Reading a nanobody's interface with an acyl carrier protein

The surface this binder covers is a mostly helical patch on an acyl carrier protein from Bacteroidota, where exposed hydrophobic side chains lie among acidic residues and lysines. The binder is a nanobody of 126 residues, numbered sequentially rather than by an antibody scheme. None of the binders here has been made or tested, and every structure and effect on binding is a prediction.

The target's sequence: MLLCKKEQFIYLIACISGKKKVPLHLDLQNYINNNQKITIMSEIESKVKAIIVDKLGVDEAEVVATASFTNDLGADSLDTVELIMEFEKEFGINIPDDQAEKITTVGDAISYIEANAK

The starting nanobody's sequence: QVQLQESGGGLVQAGGSLRLSCAASGNIFIIPVMGWYRQAPGKERELVASITSSGSTKYADSVKGRFTISRDNAKNTVYLQMNSLKPEDTAVYYCAAVATRGGYYGHYYGRSERYWGQGTQVTVSS

Folding the sequences together gives this model.
């Protein structure tokens, strides 16, 4: 408990209600949950990028969300199957063939994994 | 280790047919996709056809309607039936597979890798 200067009642309320700096109990829990989500999404993105760099032999800088596996990163149809298989293994998910056909960009892969990894 | 062995290449007259075979052997867990590439003299290697373990196929535009890829999952073997052959089909044909090797002692998976055969010559004479 911090004592505020002068007019302790008013400053104490201001210090306690420092709502723009320190979230309330409920806001704190939401704040923590959001940070955990951001950390998990960053880990997915990092792992997806690492797999693509490893399997396709491309520069990390080329692996951006809008990059097409075939058109931008030089993957052929065998490479794309290999990538899908590695994503399934890394994230413990199943990617059916009809869904795998819709995964054409790095962003598509990340989005699918975010929606299906639990 | 995984080995791919091609067979069935040779010399054939234009309009003729050949059937290529490629058997995969070794310490294999799964082979999700197999395919055929070709490389003509002075040209870059190109994918001709691919087939997944579920039977989904893809073909290069230059061979659609003339070539048919198939596979026998029990034998880990892929086939390329080549009909209506043209002199432009002359190339070394390479079998390729993406496969995961079997693990040691309770580890049934490894990293997936691309494997290549040594190639088989197909020559189409006019």
């Amino acid at each position: 408990m911090l004592l505020c200067k002068k007019e302790q009642f008013i400053y104490l309320i201001a210090c306690i209600s420092g709502k723009k700096k320190v979230p309330l109990h409920l806001d704190l829990q939401n704040y923590i949950n959001n940070n955990q989500k951001i950390t998990i999404m960053s880990e997915i993105e990092s792992k997806v990028k690492a797999i693509i760099v490893d399997k396709l032999g491309v520069d990390e800088a080329e692996v951006v969300a809008t990059a097409s596996f075939t058109n931008d990163l030089g993957a052929d149809s065998l490479d794309t199957v290999e990538l899908i298989m590695e994503f399934e293994k890394e994230f413990g998910i199943n990617i059916p063939d009809d869904q795998a056909e819709k995964i054409t960009t790095v962003g598509d892969a990340i989005s699918y994994i975010e929606a299906n990894a639990k | 280790q995984v080995q791919l062995q091609e067979s069935g290449g040779g010399l054939v007259q234009a309009g003729g047919s050949l059937r290529l075979s490629c058997a995969a052997s070794g310490n294999i867990f799964i082979i999700p996709v197999m395919g055929w590439y070709r490389q003509a003299p002075g040209k870059e290697r190109e994918l001709v056809a691919s087939i997944t373990s579920s039977g989904s196929t893809k073909y290069a535009d230059s061979v659609k309607g003339r070539f048919t890829i198939s596979r026998d999952n029990a034998k880990n073997t892929v086939y390329l039936q080549m009909n209506s052959l043209k002199p432009e089909d002359t190339a070394v044909y390479y079998c390729a597979a993406v496969a995961t090797r079997g693990g040691y002692y309770g580890h049934y998976y490894g990293r997936s890798e691309r494997y290549w055969g040594q190639g088989t010559q197909v020559t189409v004479s006019s």

In the starting model, the binder's CDR1 loop lies against the target's Leu78, Val81 and Met85. Its framework Tyr37 hydrogen-bonds to the target's Asp76, its CDR2 reaches the target's Ser77 and Asp97, and its CDR3 meets many of the surrounding charges. Each design below makes one replacement in the best design so far, initially the starting nanobody, and is compared with it.

The binder's Val33, in CDR1, rests against the target's Leu78 and Val81. What does Val33→Leu do? It is predicted to be severely damaging. The model cannot place this binder reliably, so there are no new contacts to read. Leucine is just as hydrophobic but branches farther from the backbone, which suggests that shape matters here.

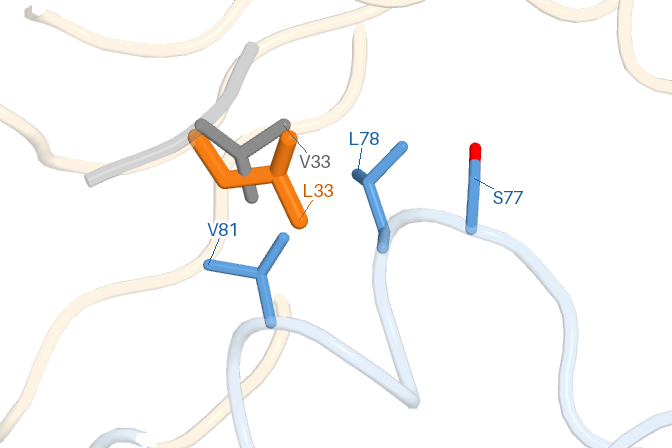
Val33→Leu is laid onto the earlier design's pose near the target's Ser77, Leu78 and Val81, with the old side chain gray, the new one orange and target residues blue. Only one of the repeated predictions is pictured each time, with dashes for its possible hydrogen bonds; a bond that most other predictions lack is treated as absent in the text.

The binder's Gly35, also in CDR1, only grazes the target's Leu78. How does Gly35→Asp fare? This replacement is expected to hurt badly, and no dependable binding arrangement emerges. Glycine has no side chain, so the likely trouble is lack of room, perhaps compounded by putting a charge beside a leucine.

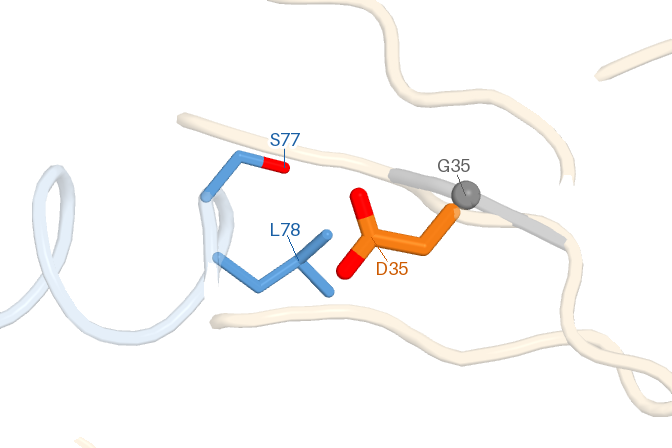
Gly35→Asp is laid onto the earlier design's pose, with the target's Ser77 and Leu78.

In CDR3, the binder's Arg114 forms salt bridges with the target's Asp76 and Asp79 and leans on its Leu78. What comes of Arg114→Lys? It is predicted to be advantageous, and the replacement is carried forward. Lysine keeps the salt bridge to Asp79 and gives up the other contacts, so the contacts alone do not explain the gain. Its slimmer charged tip may fit this spot more easily.

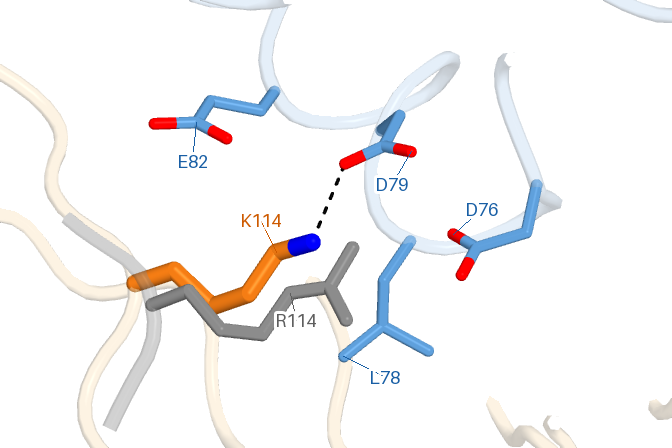
Arg114→Lys is shown with the target's Asp76, Leu78, Asp79 and Glu82.

The binder's Pro32, in CDR1, sits against the target's Val81 and Met85. What should we expect from Pro32→Ser? The prediction is that it hurts a great deal. Serine still reaches Met85 but loses Val81. Proline's ring both offers a nonpolar surface and restrains the backbone, and that combination is probably what serine lacks.

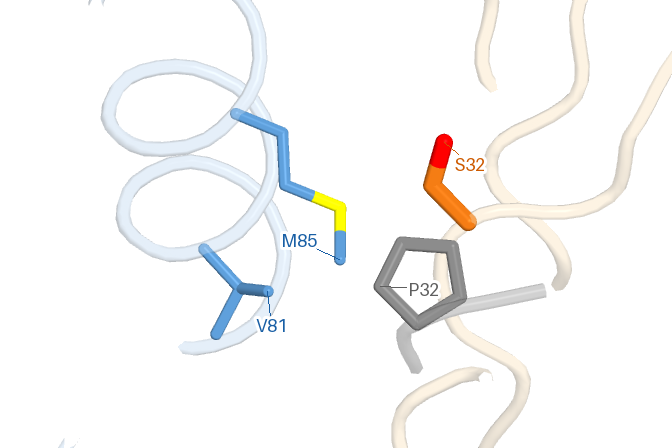
Pro32→Ser is shown with the target's Val81 and Met85.

Thr100, in the binder's CDR3, just brushes the target's Met85. Does Thr100→Arg change anything? It is predicted to be tolerated, with essentially no change, and the best design so far keeps threonine. Arginine lies along Met85 and hydrogen-bonds to its backbone. The cost of ordering a long, flexible side chain may cancel what those contacts bring.

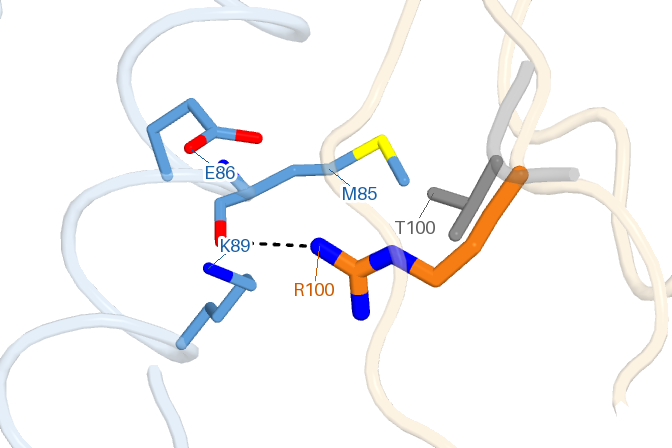
Thr100→Arg is shown with the target's Met85, Glu86 and Lys89.

Return to the binder's Gly35 and its faint contact with the target's Leu78. What happens with Gly35→Ile? Here the replacement is predicted to be highly damaging, and the model finds no trustworthy placement. Since a hydrophobic side chain fails as an acidic one does, bulk is a likelier cause than charge.

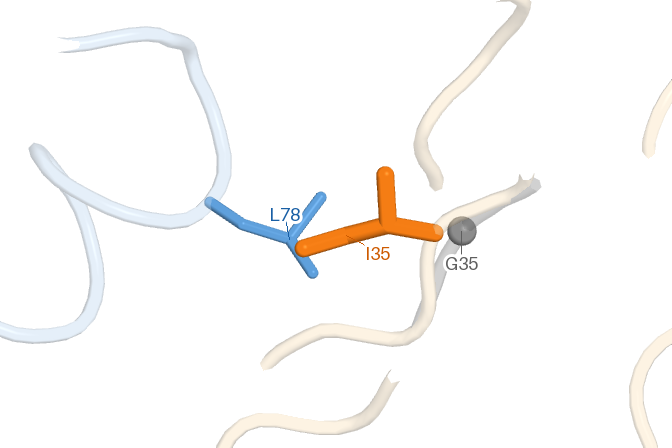
Gly35→Ile is laid onto the earlier design's pose beside the target's Leu78.

The binder's Val98, in CDR3, touches the target's Leu78 and Glu82. Where does Val98→Tyr lead? It is expected to hurt. Tyrosine keeps those contacts and adds a hydrogen bond to the target's Asp79, while the binder's Leu47 meets the target's Ser77 and its Ser112 bonds to Glu82. However, the binder's Pro32 leaves the target's Val81, its Ser50 loses a hydrogen bond to Ser77, and its Ser112 loses a backbone bond to Glu86. The large ring seems to win its contact by unsettling the rest of the interface.

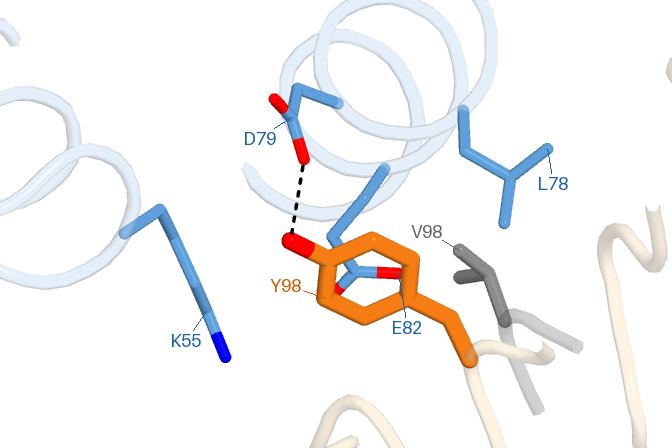
Val98→Tyr is shown with the target's Lys55, Leu78, Asp79 and Glu82.

The binder's Ser112, in CDR3, hydrogen-bonds through its backbone to the target's Lys55 and Glu86, bonds to Glu86 through its side chain too, and touches Met85. How does Ser112→Asp turn out? It is predicted to be very damaging. Aspartate gains a salt bridge to Lys55, but lies against the target's Glu82 and near Glu86, which share its negative charge. Losing serine's hydrogen bonds probably does harm, and the repulsion may add to it.

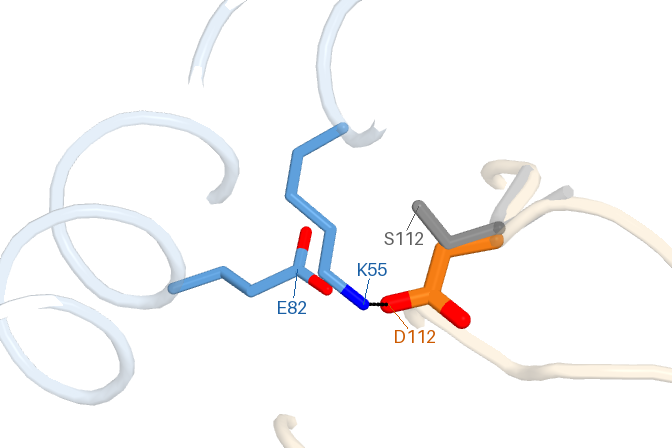
Ser112→Asp is shown with the target's Lys55 and Glu82, the old binder laid onto the new pose.

Consider again the binder's Val33, against the target's Leu78 and Val81. What is the effect of Val33→Ile? This one is expected to help, and it joins Lys114 in the best design so far. Isoleucine keeps valine's contacts and extends to the target's Ser77. Elsewhere, the binder's Ser112 gains a hydrogen bond to the backbone of the target's Glu82, and its Ser50 loses the bond to Ser77. Unlike leucine, isoleucine preserves valine's branch next to the backbone, which likely lets it add surface without spoiling the fit.

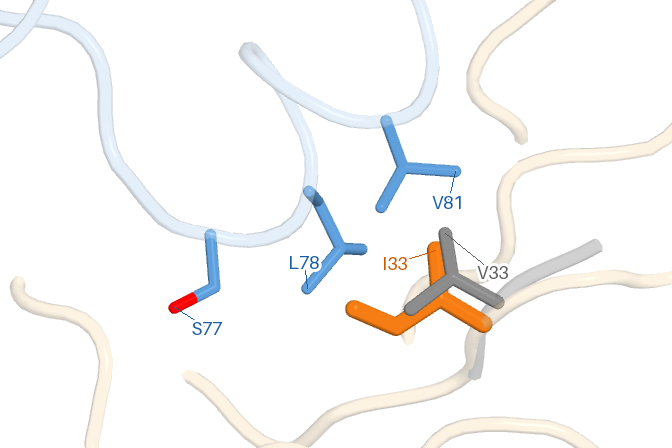
Val33→Ile is shown with the target's Ser77, Leu78 and Val81.

The binder's Lys114 now has a salt bridge to the target's Asp79 and a backbone hydrogen bond to its Glu82. With Ile33 present, what does the reversal Lys114→Arg do? It is predicted to be damaging. Arginine touches the target's Leu78 and pairs with Asp79 and Glu82, but the binder's Ser112 loses its bonds to the target's Lys55 and the Glu82 backbone. The broader arginine tip may be accommodated at the expense of the nearby loop.

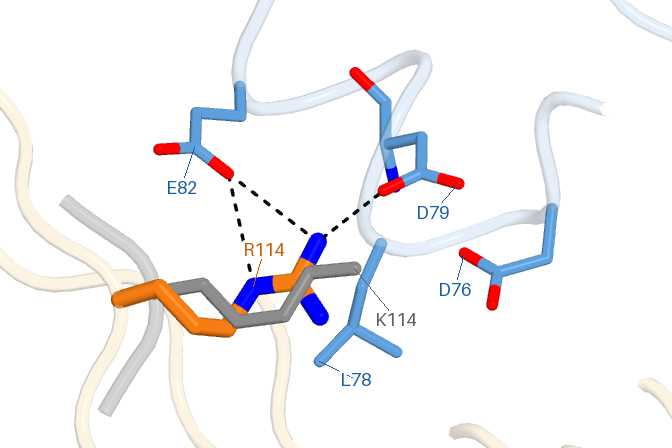
Lys114→Arg is shown with the target's Asp76, Leu78, Asp79 and Glu82.

The binder's Pro32 still contacts the target's Val81 and Met85. What does Pro32→Ser do now that its neighbor is isoleucine? It is again expected to hurt, though less severely than before. Serine retains only Met85. The binder's Leu47 picks up the target's Ser77 and Leu78, while its Ser112 loses the bond to the target's Glu82 backbone. The neighboring isoleucine may cushion the loss of the ring without making up for it.

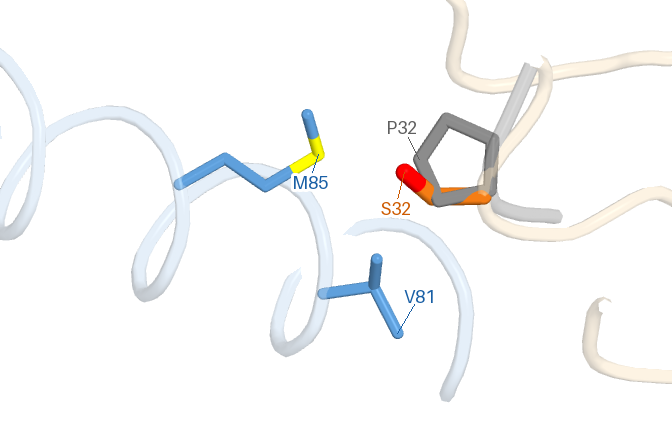
Pro32→Ser is shown on the Ile33 background with the target's Val81 and Met85.

And what of Pro32→Val, a nonpolar replacement facing the same Val81 and Met85 of the target? It is predicted to do major damage. Valine keeps proline's contacts, the binder's Leu47 gains the target's Ser77 and Leu78, and its Thr100 gains Met85, although its Ser112 loses the bond to the Glu82 backbone. These contacts hardly account for so large a drop. Together with serine, the result suggests that proline matters for the shape it gives the loop.

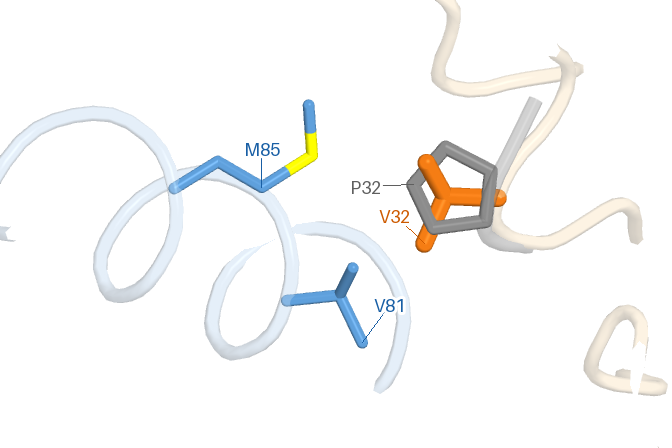
Pro32→Val is shown with the target's Val81 and Met85.

Take the binder's Lys114 once more, paired with the target's Asp79 and bonded through its backbone to Glu82. How does Lys114→Asn do? Expect it to hurt greatly, according to the prediction, which cannot settle on a position for the binder. Asparagine is short and neutral, so this acidic patch probably needs the reach and positive charge that lysine and arginine share.

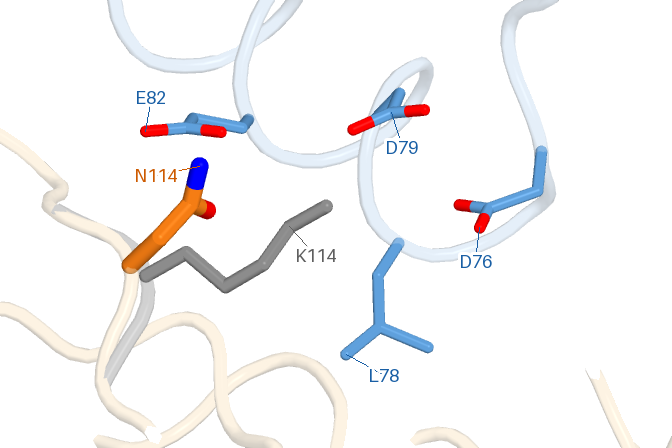
Lys114→Asn is laid onto the earlier design's pose near the target's Asp76, Leu78, Asp79 and Glu82.

Met34, in the binder's CDR1, makes only glancing contact with the target's Leu78. What follows from Met34→Leu? It is predicted to be strongly damaging. Leucine has no consistent contact with the target, and the binder's Ser112 loses its bond to the target's Glu82 backbone. The interface offers little explanation. This position usually points into a nanobody's core, so methionine may be supporting CDR1 from beneath.

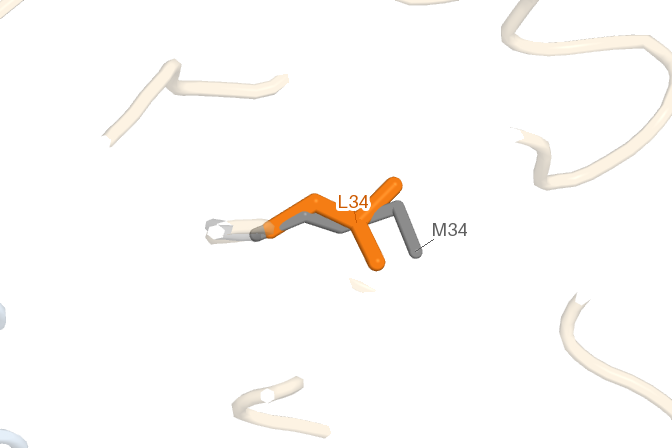
Met34→Leu is shown with the old binder laid onto the new pose and no target residue close enough to draw.

The binder's Ser50, in CDR2, now only skims the target's Ser77 and Leu78. What is the verdict on Ser50→Thr? The replacement is expected to hurt. Threonine settles against Leu78, and the binder's Gly110 gains a backbone hydrogen bond to the target's Lys89. Neither change explains the decline, though the extra methyl group may crowd the site.

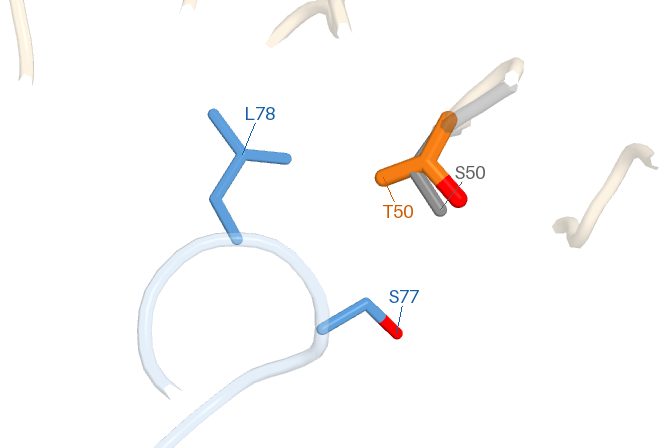
Ser50→Thr is shown with the target's Ser77 and Leu78.

The binder's Gly35 remains at the edge of contact with the target's Leu78. What does Gly35→Val bring? Severe damage is predicted. Valine does meet Leu78, but the binder shifts on the target. Its Ile33 trades the target's Ser77 and Leu78 for Glu82 and Met85, its Pro32 loses Val81, and its Tyr37 bonds to Ser77. Even a modest side chain appears to push the binder out of place, consistent with the results for aspartate and isoleucine.

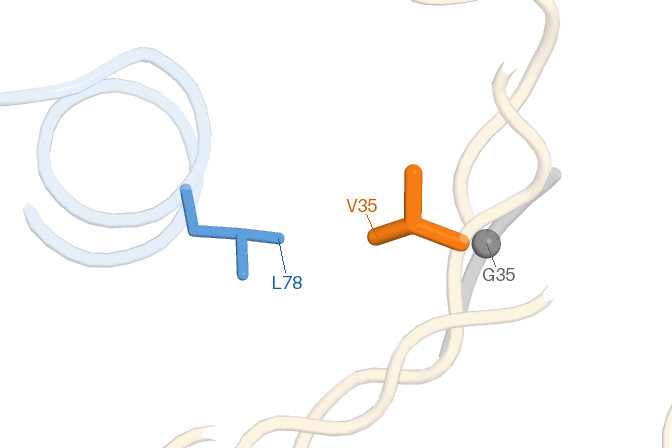
Gly35→Val is shown with the target's Leu78, the old binder laid onto the new pose.

The binder's Ser112 hydrogen-bonds to the target's Lys55, Glu86 and the backbone of Glu82, and touches Met85. What happens with Ser112→Gln? It is expected to hurt heavily. Glutamine keeps the backbone bond to Lys55 and the contact with Met85, but loses the bonds to Glu82 and Glu86. Since this neutral replacement fails as aspartate does, the site probably needs serine's small hydroxyl close to the backbone.

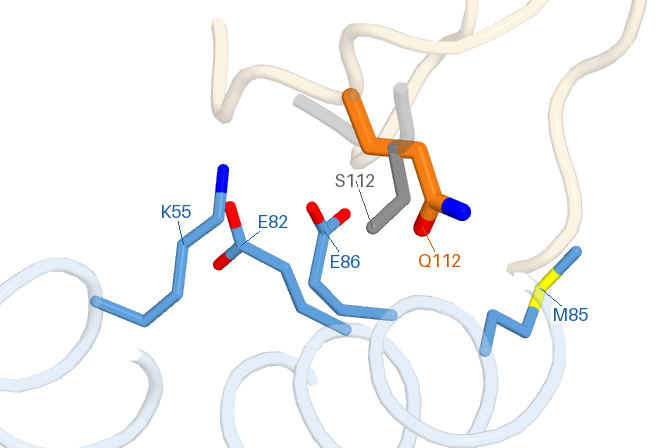
Ser112→Gln is shown with the target's Lys55, Glu82, Met85 and Glu86.

The best design overall carries Val33→Ile/Arg114→Lys. It is predicted to be much better than the start, with moderate confidence in the modelled interface.

Its sequence: QVQLQESGGGLVQAGGSLRLSCAASGNIFIIPIMGWYRQAPGKERELVASITSSGSTKYADSVKGRFTISRDNAKNTVYLQMNSLKPEDTAVYYCAAVATRGGYYGHYYGRSEKYWGQGTQVTVSS

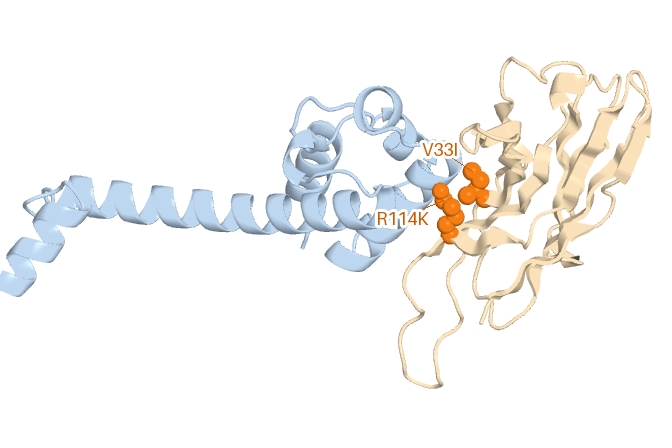
The whole final complex is shown with the target pale blue, the binder pale orange and the side chains that differ from the start as orange spheres.

So what does this target want from a binder? Over its hydrophobic Leu78, Val81 and Met85, the predictions favor closely fitted nonpolar side chains on the binder: proline at 32, isoleucine at 33 and the compact valine at 98. Beside them, they favor keeping methionine at 34, glycine at 35 and serine at 50.

Around the charged rim, they favor lysine at binder position 114 for the target's Asp79, and serine at 112 for hydrogen bonds to the target's Lys55, Glu82 and Glu86. In the final model, the binder's Tyr37 and Leu47 also meet the target's Asp76, its Arg111 pairs with Asp54 and Glu86, and its Tyr109 backbone bonds to Lys89, though no replacement probes these positions.

The predictions argue against adding a side chain at binder position 35, giving up the ring at 32, leucine at 33 or 34, a large ring at 98, a larger or acidic residue at 112, and a short neutral one at 114. On this surface, a new contact is expected to be worth little if it disturbs the fit around it.